Client: My target is a helix-turn-helix domain-containing protein from Bacteroidota: MNVELITRDDLEKFKKELFEEIRKHHPHPRRQEHEPRAWLKSFEVRKLLGISAGTLQNLRVNGTLPFKKIGGLMYYKYEDIQKLMEGGDDGE

The starting binder is a nanobody: EVQLVESGGGLVQAGGSLRLSCAASGFALSKGYTTWYRQAPGKEREWVAAIISRNITLYADSVKGRFTISRDNSKNTVYLQMNSLKPEDTAVYYCNVLRLYPGGTYDQYWGQGTQVTVSS

Co-folded model of the target and the binder:
Amino acid sequence: MNVELITRDDLEKFKKELFEEIRKHHPHPRRQEHEPRAWLKSFEVRKLLGISAGTLQNLRVNGTLPFKKIGGLMYYKYEDIQKLMEGGDDGE
Amino acid sequence: EVQLVESGGGLVQAGGSLRLSCAASGFALSKGYTTWYRQAPGKEREWVAAIISRNITLYADSVKGRFTISRDNSKNTVYLQMNSLKPEDTAVYYCNVLRLYPGGTYDQYWGQGTQVTVSS
């Protein structure tokens, strides 16, 4: 049974592997609860805009606010809401 | 620094009209979401009307057909025209502006409010 020498390359590889294991087992350092997700559920849009469920339904039905229906739930892109505000009537 | 100043409140008889103003400084209202809320004594604050753009206006069912929200971009001011006023419209009316940023963060701003009193 031979004893292996540890080279500089072995230490660097071990260091990289250790950092990867630490990163996998630690919480993501930039988890921020106050950042809106890229996709919002209906209740999140209602809370953001202060509107009723009926009002949000009207925005969907008349095509004002784009949405995706997934598994019976409605999802809305944050960017689409932002574009409504920024691009509305600035050219008038 | 963003500031909102409401004006135009007062005492009016039922069936009368008032026009509220929300004048902004430090931010162009054309790039935000402006909302009128109201709060009567002892009640929760109630969403009343909002303007996203000149062509996209939203109203609570209780004020539809009586209230009209509009915006004058040259004066950086949002208006609430209130017609056919009822005693139940009595409240302090607040202007709120929501400003969305790229990347998913946002700010909100409130004015101090203006009193509307509708007598029977």

How does it sit?

Consultant: Every structure and binding effect here is computed, not measured. Numbering runs sequentially along each chain, without an antibody scheme. The binder covers the target's helical residues Leu48, Leu49, Tyr78, Ile81, Leu84 and Met85, using Tyr33 in CDR1, Ile52 in CDR2 and much of CDR3. Framework Trp47 lies against target Gly50 and Ile51.

Client: The first candidate changes framework-adjacent Leu58 in CDR2 to Lys and Gly104 in CDR3 to Ile. The leucine rests on target Thr55; the glycine grazes target Glu35, Pro36 and Tyr78. Does the pair favour binding or disfavour it?

Consultant: It strongly disfavours predicted binding, leaving no reliable pose. A charge replacing a nonpolar contact or a branched residue straining the loop could be responsible.

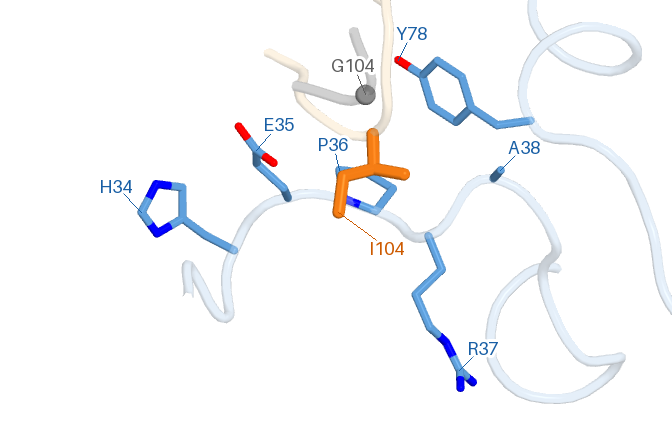
Gly104 to Ile overlaid on the baseline pose near target Glu35, Pro36 and Tyr78, with the old residue gray, the new orange and the target blue. Only one of the repeated predictions is pictured each time, with dashes for its possible hydrogen bonds; the text follows the consensus of the predictions, so the two can differ.

Client: Binder Tyr33 touches target Leu49 and Met85 and hydrogen-bonds to the Leu49 backbone. With Tyr33 to Phe, is binding tighter than the baseline's?

Consultant: No, it is predicted to be far weaker, and the placement becomes uncertain. Only the hydroxyl is removed, so its hydrogen bond probably anchors the binder.

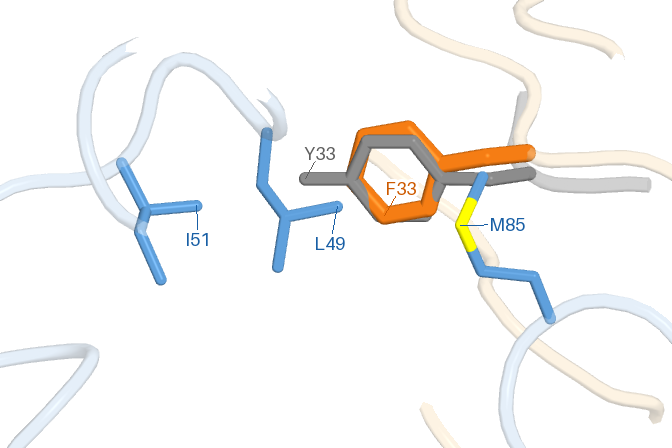
Tyr33 to Phe beside target Leu49, Ile51 and Met85.

Client: In CDR3, Leu100 contacts target Tyr78, Ile81, Gln82 and Met85, while Tyr106 contacts target Pro36 and Leu48. After Leu100 to Met and Tyr106 to Trp, does the binder attach better?

Consultant: Yes, it is modelled to attach better, and this becomes the baseline. Met100 keeps the leucine's partners, reaches target Leu48 and adds a backbone hydrogen bond to target Gln82. Trp106 trades Pro36 for target Gln32, His34, Arg37 and Tyr78, and binder Leu98 now meets target Met85. A flexible chain and a broader ring probably fill this surface better, though their shares cannot be separated.

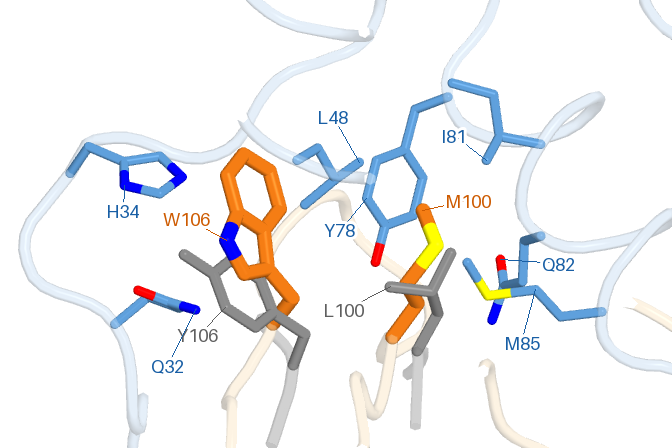
Leu100 to Met and Tyr106 to Trp among target His34, Leu48, Tyr78 and Met85.

Client: I only have budget for improvements. Does Thr35 to Tyr with Tyr109 to Trp qualify? Thr35 in CDR1 brushes target Leu49, and Tyr109 in CDR3 has no lasting contact.

Consultant: It doesn't; predicted binding drops sharply, with no dependable pose. A ring may not fit at 35, but either mutation could contribute.

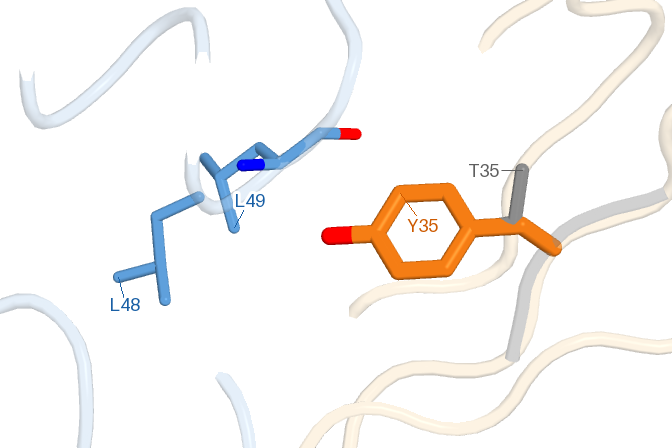
Thr35 to Tyr overlaid on the baseline pose near target Leu48 and Leu49.

Client: In CDR3, Pro102 skims target Gln82 and Asp107 forms a salt bridge with target Arg31. Does Pro102 to Ser with Asp107 to Tyr favour binding?

Consultant: It disfavours it, by prediction. Ser102 still only skims Gln82, while Tyr107 lies against target Arg31 and Glu33. Binder Gln108, Tyr109 and Gln112 gain contacts along that target loop, but these may not repay the lost charge pairing.

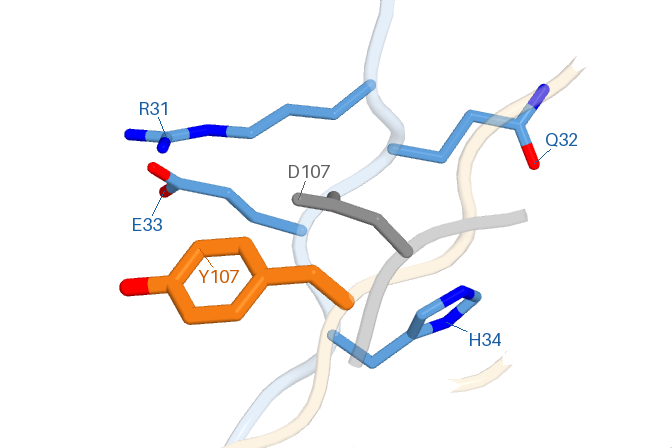
Asp107 to Tyr near target Arg31, Gln32, Glu33 and His34.

Client: Now pair Asp107 to Tyr with Thr105 to Val. The CDR3 threonine touches target Pro36, and its backbone bonds to target Tyr78. Is binding tighter?

Consultant: No, computed binding is weaker. Val105 keeps the backbone bond but leaves Pro36, and Tyr107 finds no steady partner. Binder Pro102 settles against target Gln82, but Met100 loses its bond there and Trp106 loses target His34. The shared tyrosine is a suspect, though not isolated.

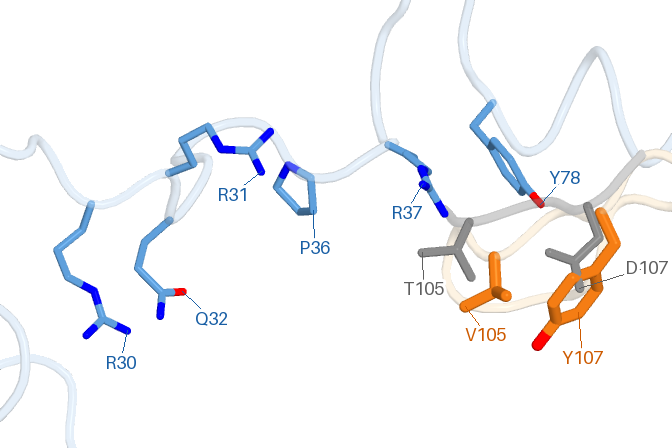
Thr105 to Val and Asp107 to Tyr near target Arg31, Pro36 and Tyr78.

Client: Ile52 in CDR2 rests on target Leu84 in this baseline. After Ile52 to Phe, does the binder attach better?

Consultant: Yes, it is expected to, and Phe52 is carried forward. The ring spans target Leu49, Leu84 and Met85, suggesting that a flat, wholly nonpolar side chain suits this hydrophobic patch.

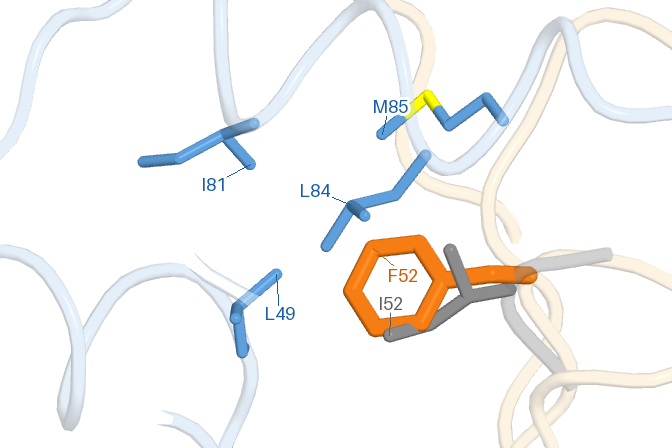
Ile52 to Phe among target Leu49, Leu84 and Met85, with the earlier binder overlaid on the new pose.

Client: Arg54 in CDR2 makes a salt bridge with target Asp89. Does Arg54 to Leu earn a place in my budget?

Consultant: It doesn't; predicted binding is flat, so Arg54 stays. Leu54 makes a backbone hydrogen bond to Asp89 instead. A salt bridge to the target's probably mobile tail seems worth little.

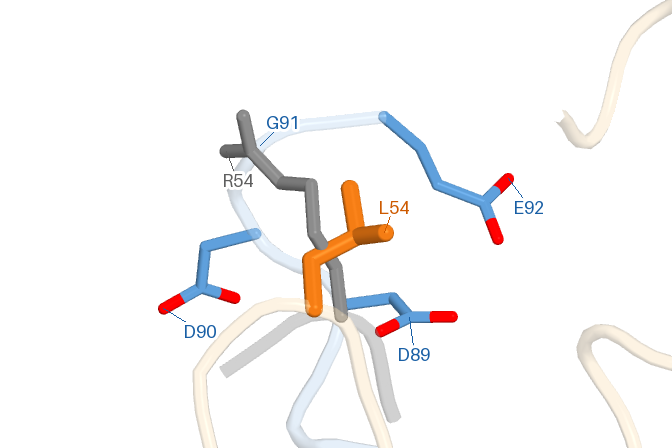
Arg54 to Leu beside target Asp89, Asp90, Gly91 and Glu92.

Client: Gly32 in CDR1 hardly reaches target Met85. Does Gly32 to Phe favour binding or disfavour it?

Consultant: The prediction is that it disfavours it. The ring still only grazes Met85, so the contacts offer no explanation; the loop may need glycine's flexibility.

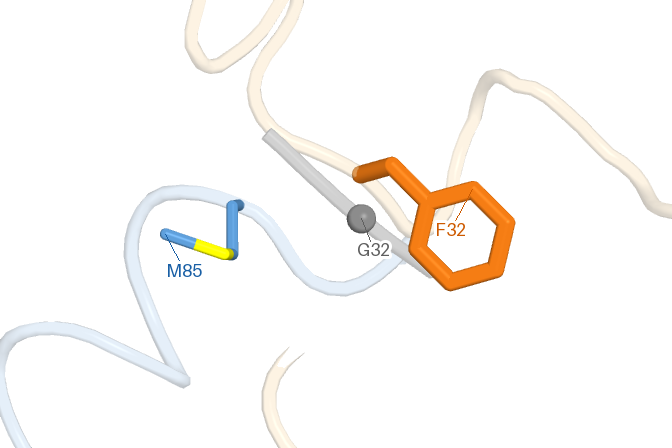
Gly32 to Phe near target Met85.

Client: Back at binder Thr105, which meets target Pro36 and Tyr78, does Thr105 to Gln bind more tightly than the baseline?

Consultant: No, modelled binding is essentially unchanged, and the threonine stays. Gln105 retains the backbone bond to Tyr78, though the Pro36 contact goes, as does binder Gly104's bond to target Arg37. The backbone seems to matter more than the side chain here.

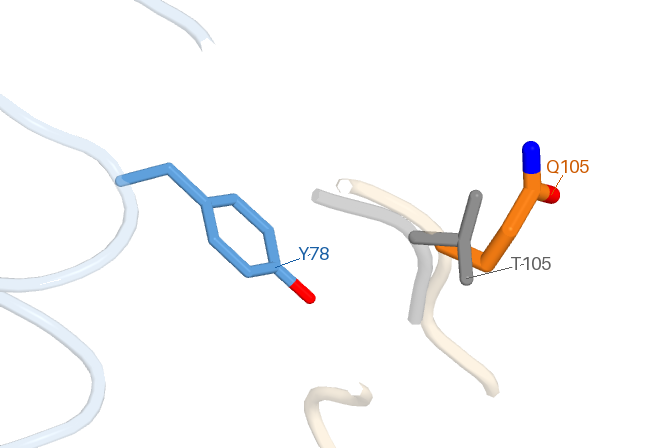
Thr105 to Gln beside target Tyr78, with the earlier binder overlaid on the new pose.

Client: Binder Phe52 covers target Leu49, Leu84 and Met85. After Phe52 to Met, is attachment better?

Consultant: No, it is predicted to attach less well. Met52 holds only Leu84, although binder Ser53 gains a hydrogen bond to the target's Met85 backbone. A slender chain apparently cannot replace the ring's breadth.

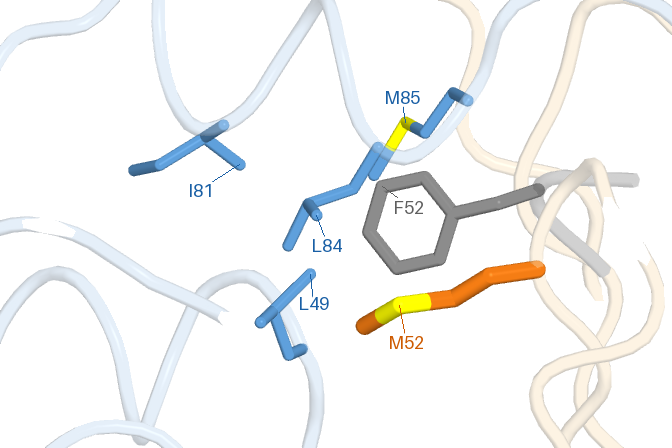
Phe52 to Met among target Leu49, Ile81, Leu84 and Met85.

Client: In CDR3, Asp107 now just brushes target Gln32, and Gln108 hydrogen-bonds to the backbone of target Leu48. Does Asp107 to Pro with Gln108 to Val qualify for funding?

Consultant: It doesn't; computed binding falls steeply, and no trustworthy pose emerges. Valine cannot make that side-chain bond and proline constrains the loop, so either could be the cause.

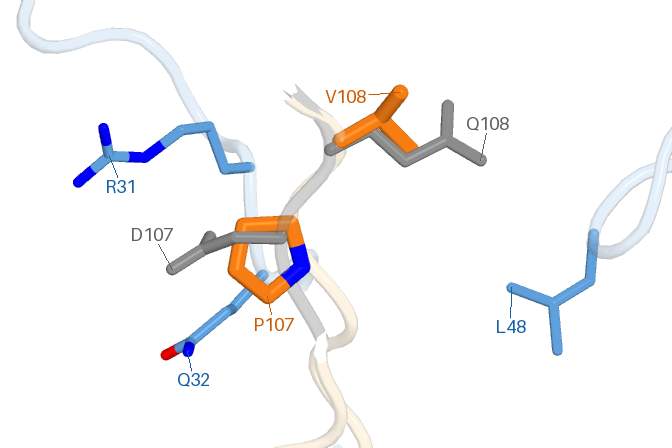
Asp107 to Pro and Gln108 to Val overlaid on the baseline pose near target Arg31, Gln32 and Leu48.

Client: Ile56 in CDR2 sits against target Thr64 and Leu84. Does Ile56 to Leu favour binding?

Consultant: It favours predicted binding and joins the baseline. The partners are the same, so they don't explain the gain; branching farther from the backbone may fit more comfortably.

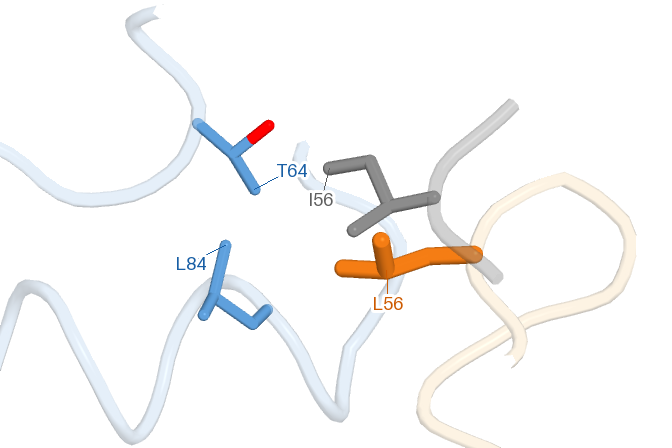
Ile56 to Leu beside target Thr64 and Leu84.

Client: Binder Gly104 shares a backbone hydrogen bond with target Arg37. Does the Gly104 to Lys candidate bind more tightly?

Consultant: No, weaker binding is expected. Lys104 touches target Pro36, Arg37, Ala38 and Tyr78 and forms a salt bridge with target Glu79. But the backbone bond disappears, binder Thr105 leaves Pro36, and Trp106 leaves Arg37. Glycine probably lets this loop lie close.

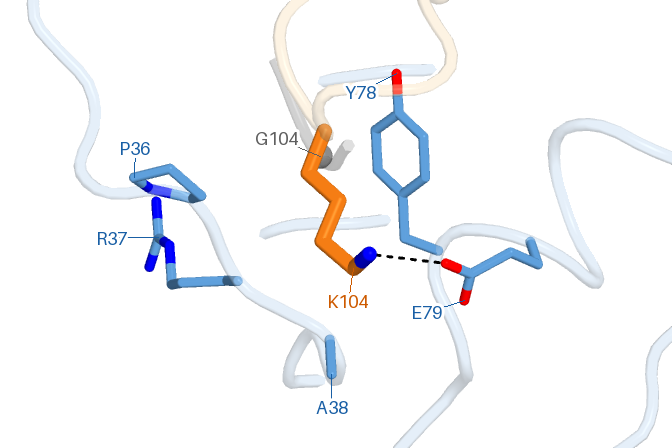
Gly104 to Lys near target Pro36, Arg37, Tyr78 and Glu79.

Client: Leu98 in CDR3 contacts target Leu48 and Met85. After Leu98 to Ile, does the binder attach better?

Consultant: No, it attaches less well in the prediction. Ile98 keeps only Leu48, while binder Trp106 loses target Arg37 and Gln108 loses its bond to Leu48. Branching next to the backbone may shorten the reach and disturb the loop.

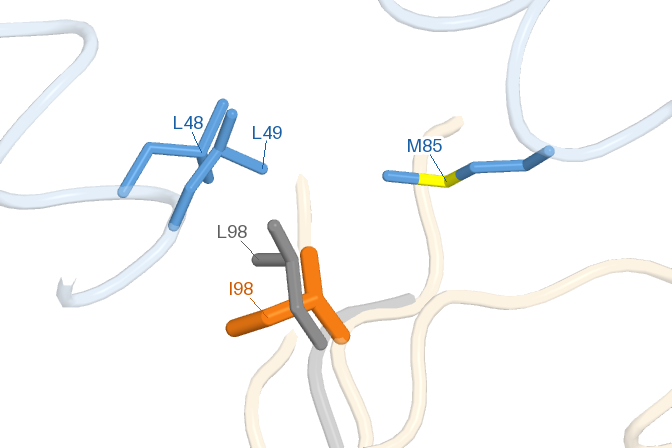
Leu98 to Ile among target Leu48, Leu49 and Met85.

Client: Binder Pro102 makes only glancing contact with target Gln82. Is Pro102 to Asp worth my budget?

Consultant: It isn't; modelled binding stays level, so the proline remains. Asp102 hydrogen-bonds to Gln82, but that may merely replace bonds to water.

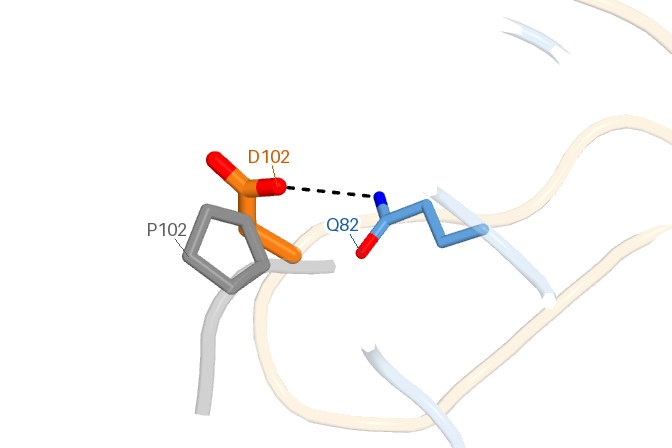
Pro102 to Asp beside target Gln82.

Client: Binder Thr35 lightly touches target Leu49. Does Thr35 to Phe, alone, favour binding or disfavour it?

Consultant: It heavily disfavours predicted binding, and the pose cannot be trusted. Together with the earlier tyrosine candidate, this suggests there is no room for a ring.

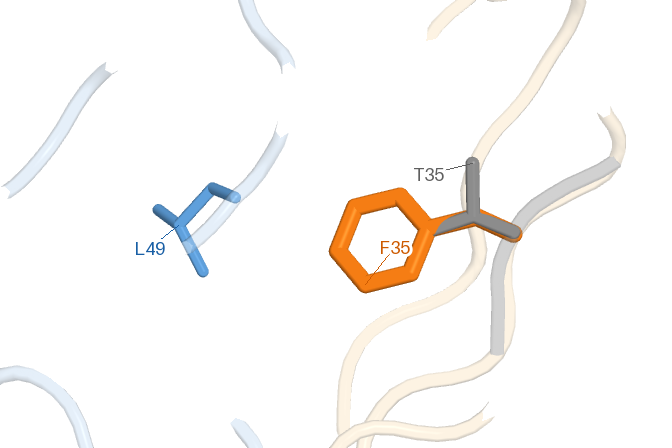
Thr35 to Phe overlaid on the baseline pose near target Leu49.

Client: Binder Asp107 currently lies against target Arg31. Does Asp107 to Tyr by itself bind more tightly than the baseline?

Consultant: No, computed binding is weaker. Tyr107 has no lasting partner, and binder residues 104 to 106 lose contacts with target Pro36 and Arg37. The small acid probably suits this arginine-rich region and helps position the loop.

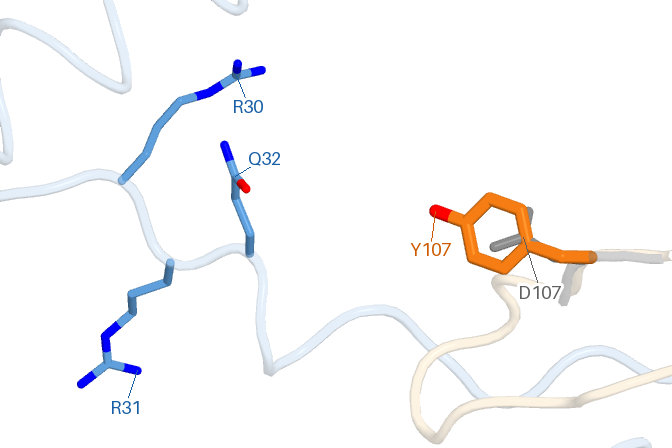
Asp107 to Tyr near target Arg30, Arg31 and Gln32.

Client: Binder Phe52 now rests on target Leu49 and Leu84. After Phe52 to Tyr, is attachment better?

Consultant: No, it is predicted to be far poorer. Tyr52 touches both leucines and target Met85, so lost contact isn't the explanation. The hydroxyl may be buried without a hydrogen-bonding partner.

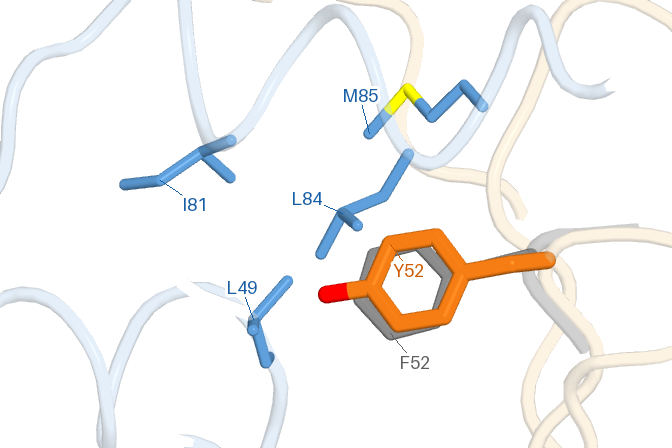
Phe52 to Tyr among target Leu49, Ile81, Leu84 and Met85.

Client: Which design is best overall?

Consultant: The one carrying Ile52 to Phe, Ile56 to Leu, Leu100 to Met and Tyr106 to Trp. It has a confidently modelled interface and is predicted to bind far better than the start: EVQLVESGGGLVQAGGSLRLSCAASGFALSKGYTTWYRQAPGKEREWVAAIFSRNLTLYADSVKGRFTISRDNSKNTVYLQMNSLKPEDTAVYYCNVLRMYPGGTWDQYWGQGTQVTVSS

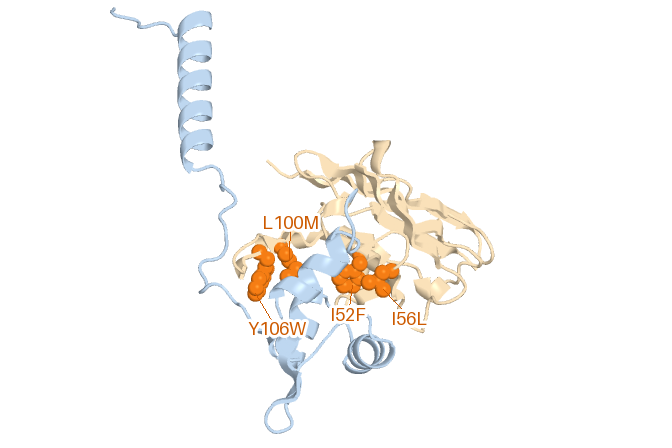
The final complex, with the target pale blue, the binder pale orange and the changed side chains as orange spheres.

Client: What does this target want from a binder?

Consultant: The predictions favour well-shaped nonpolar side chains over its hydrophobic helical face: Phe52 on target Leu49 and Leu84, Leu56 on target Thr64 and Leu84, and Leu98 on target Leu48 and Met85. Met100 and Trp106, assessed only together, cover the area around target Leu48 and Tyr78. Tyr33 needs its hydroxyl for the target's Leu49 backbone, and Gln108's bond to the Leu48 backbone may matter too.

They also favour keeping binder Gly32, Gly104 and Asp107, and avoiding rings at 35, Met or Tyr at 52, and Ile at 98. Binder positions 54, 102 and 105 tolerate some change, but new polar contacts at the rim bring no predicted gain.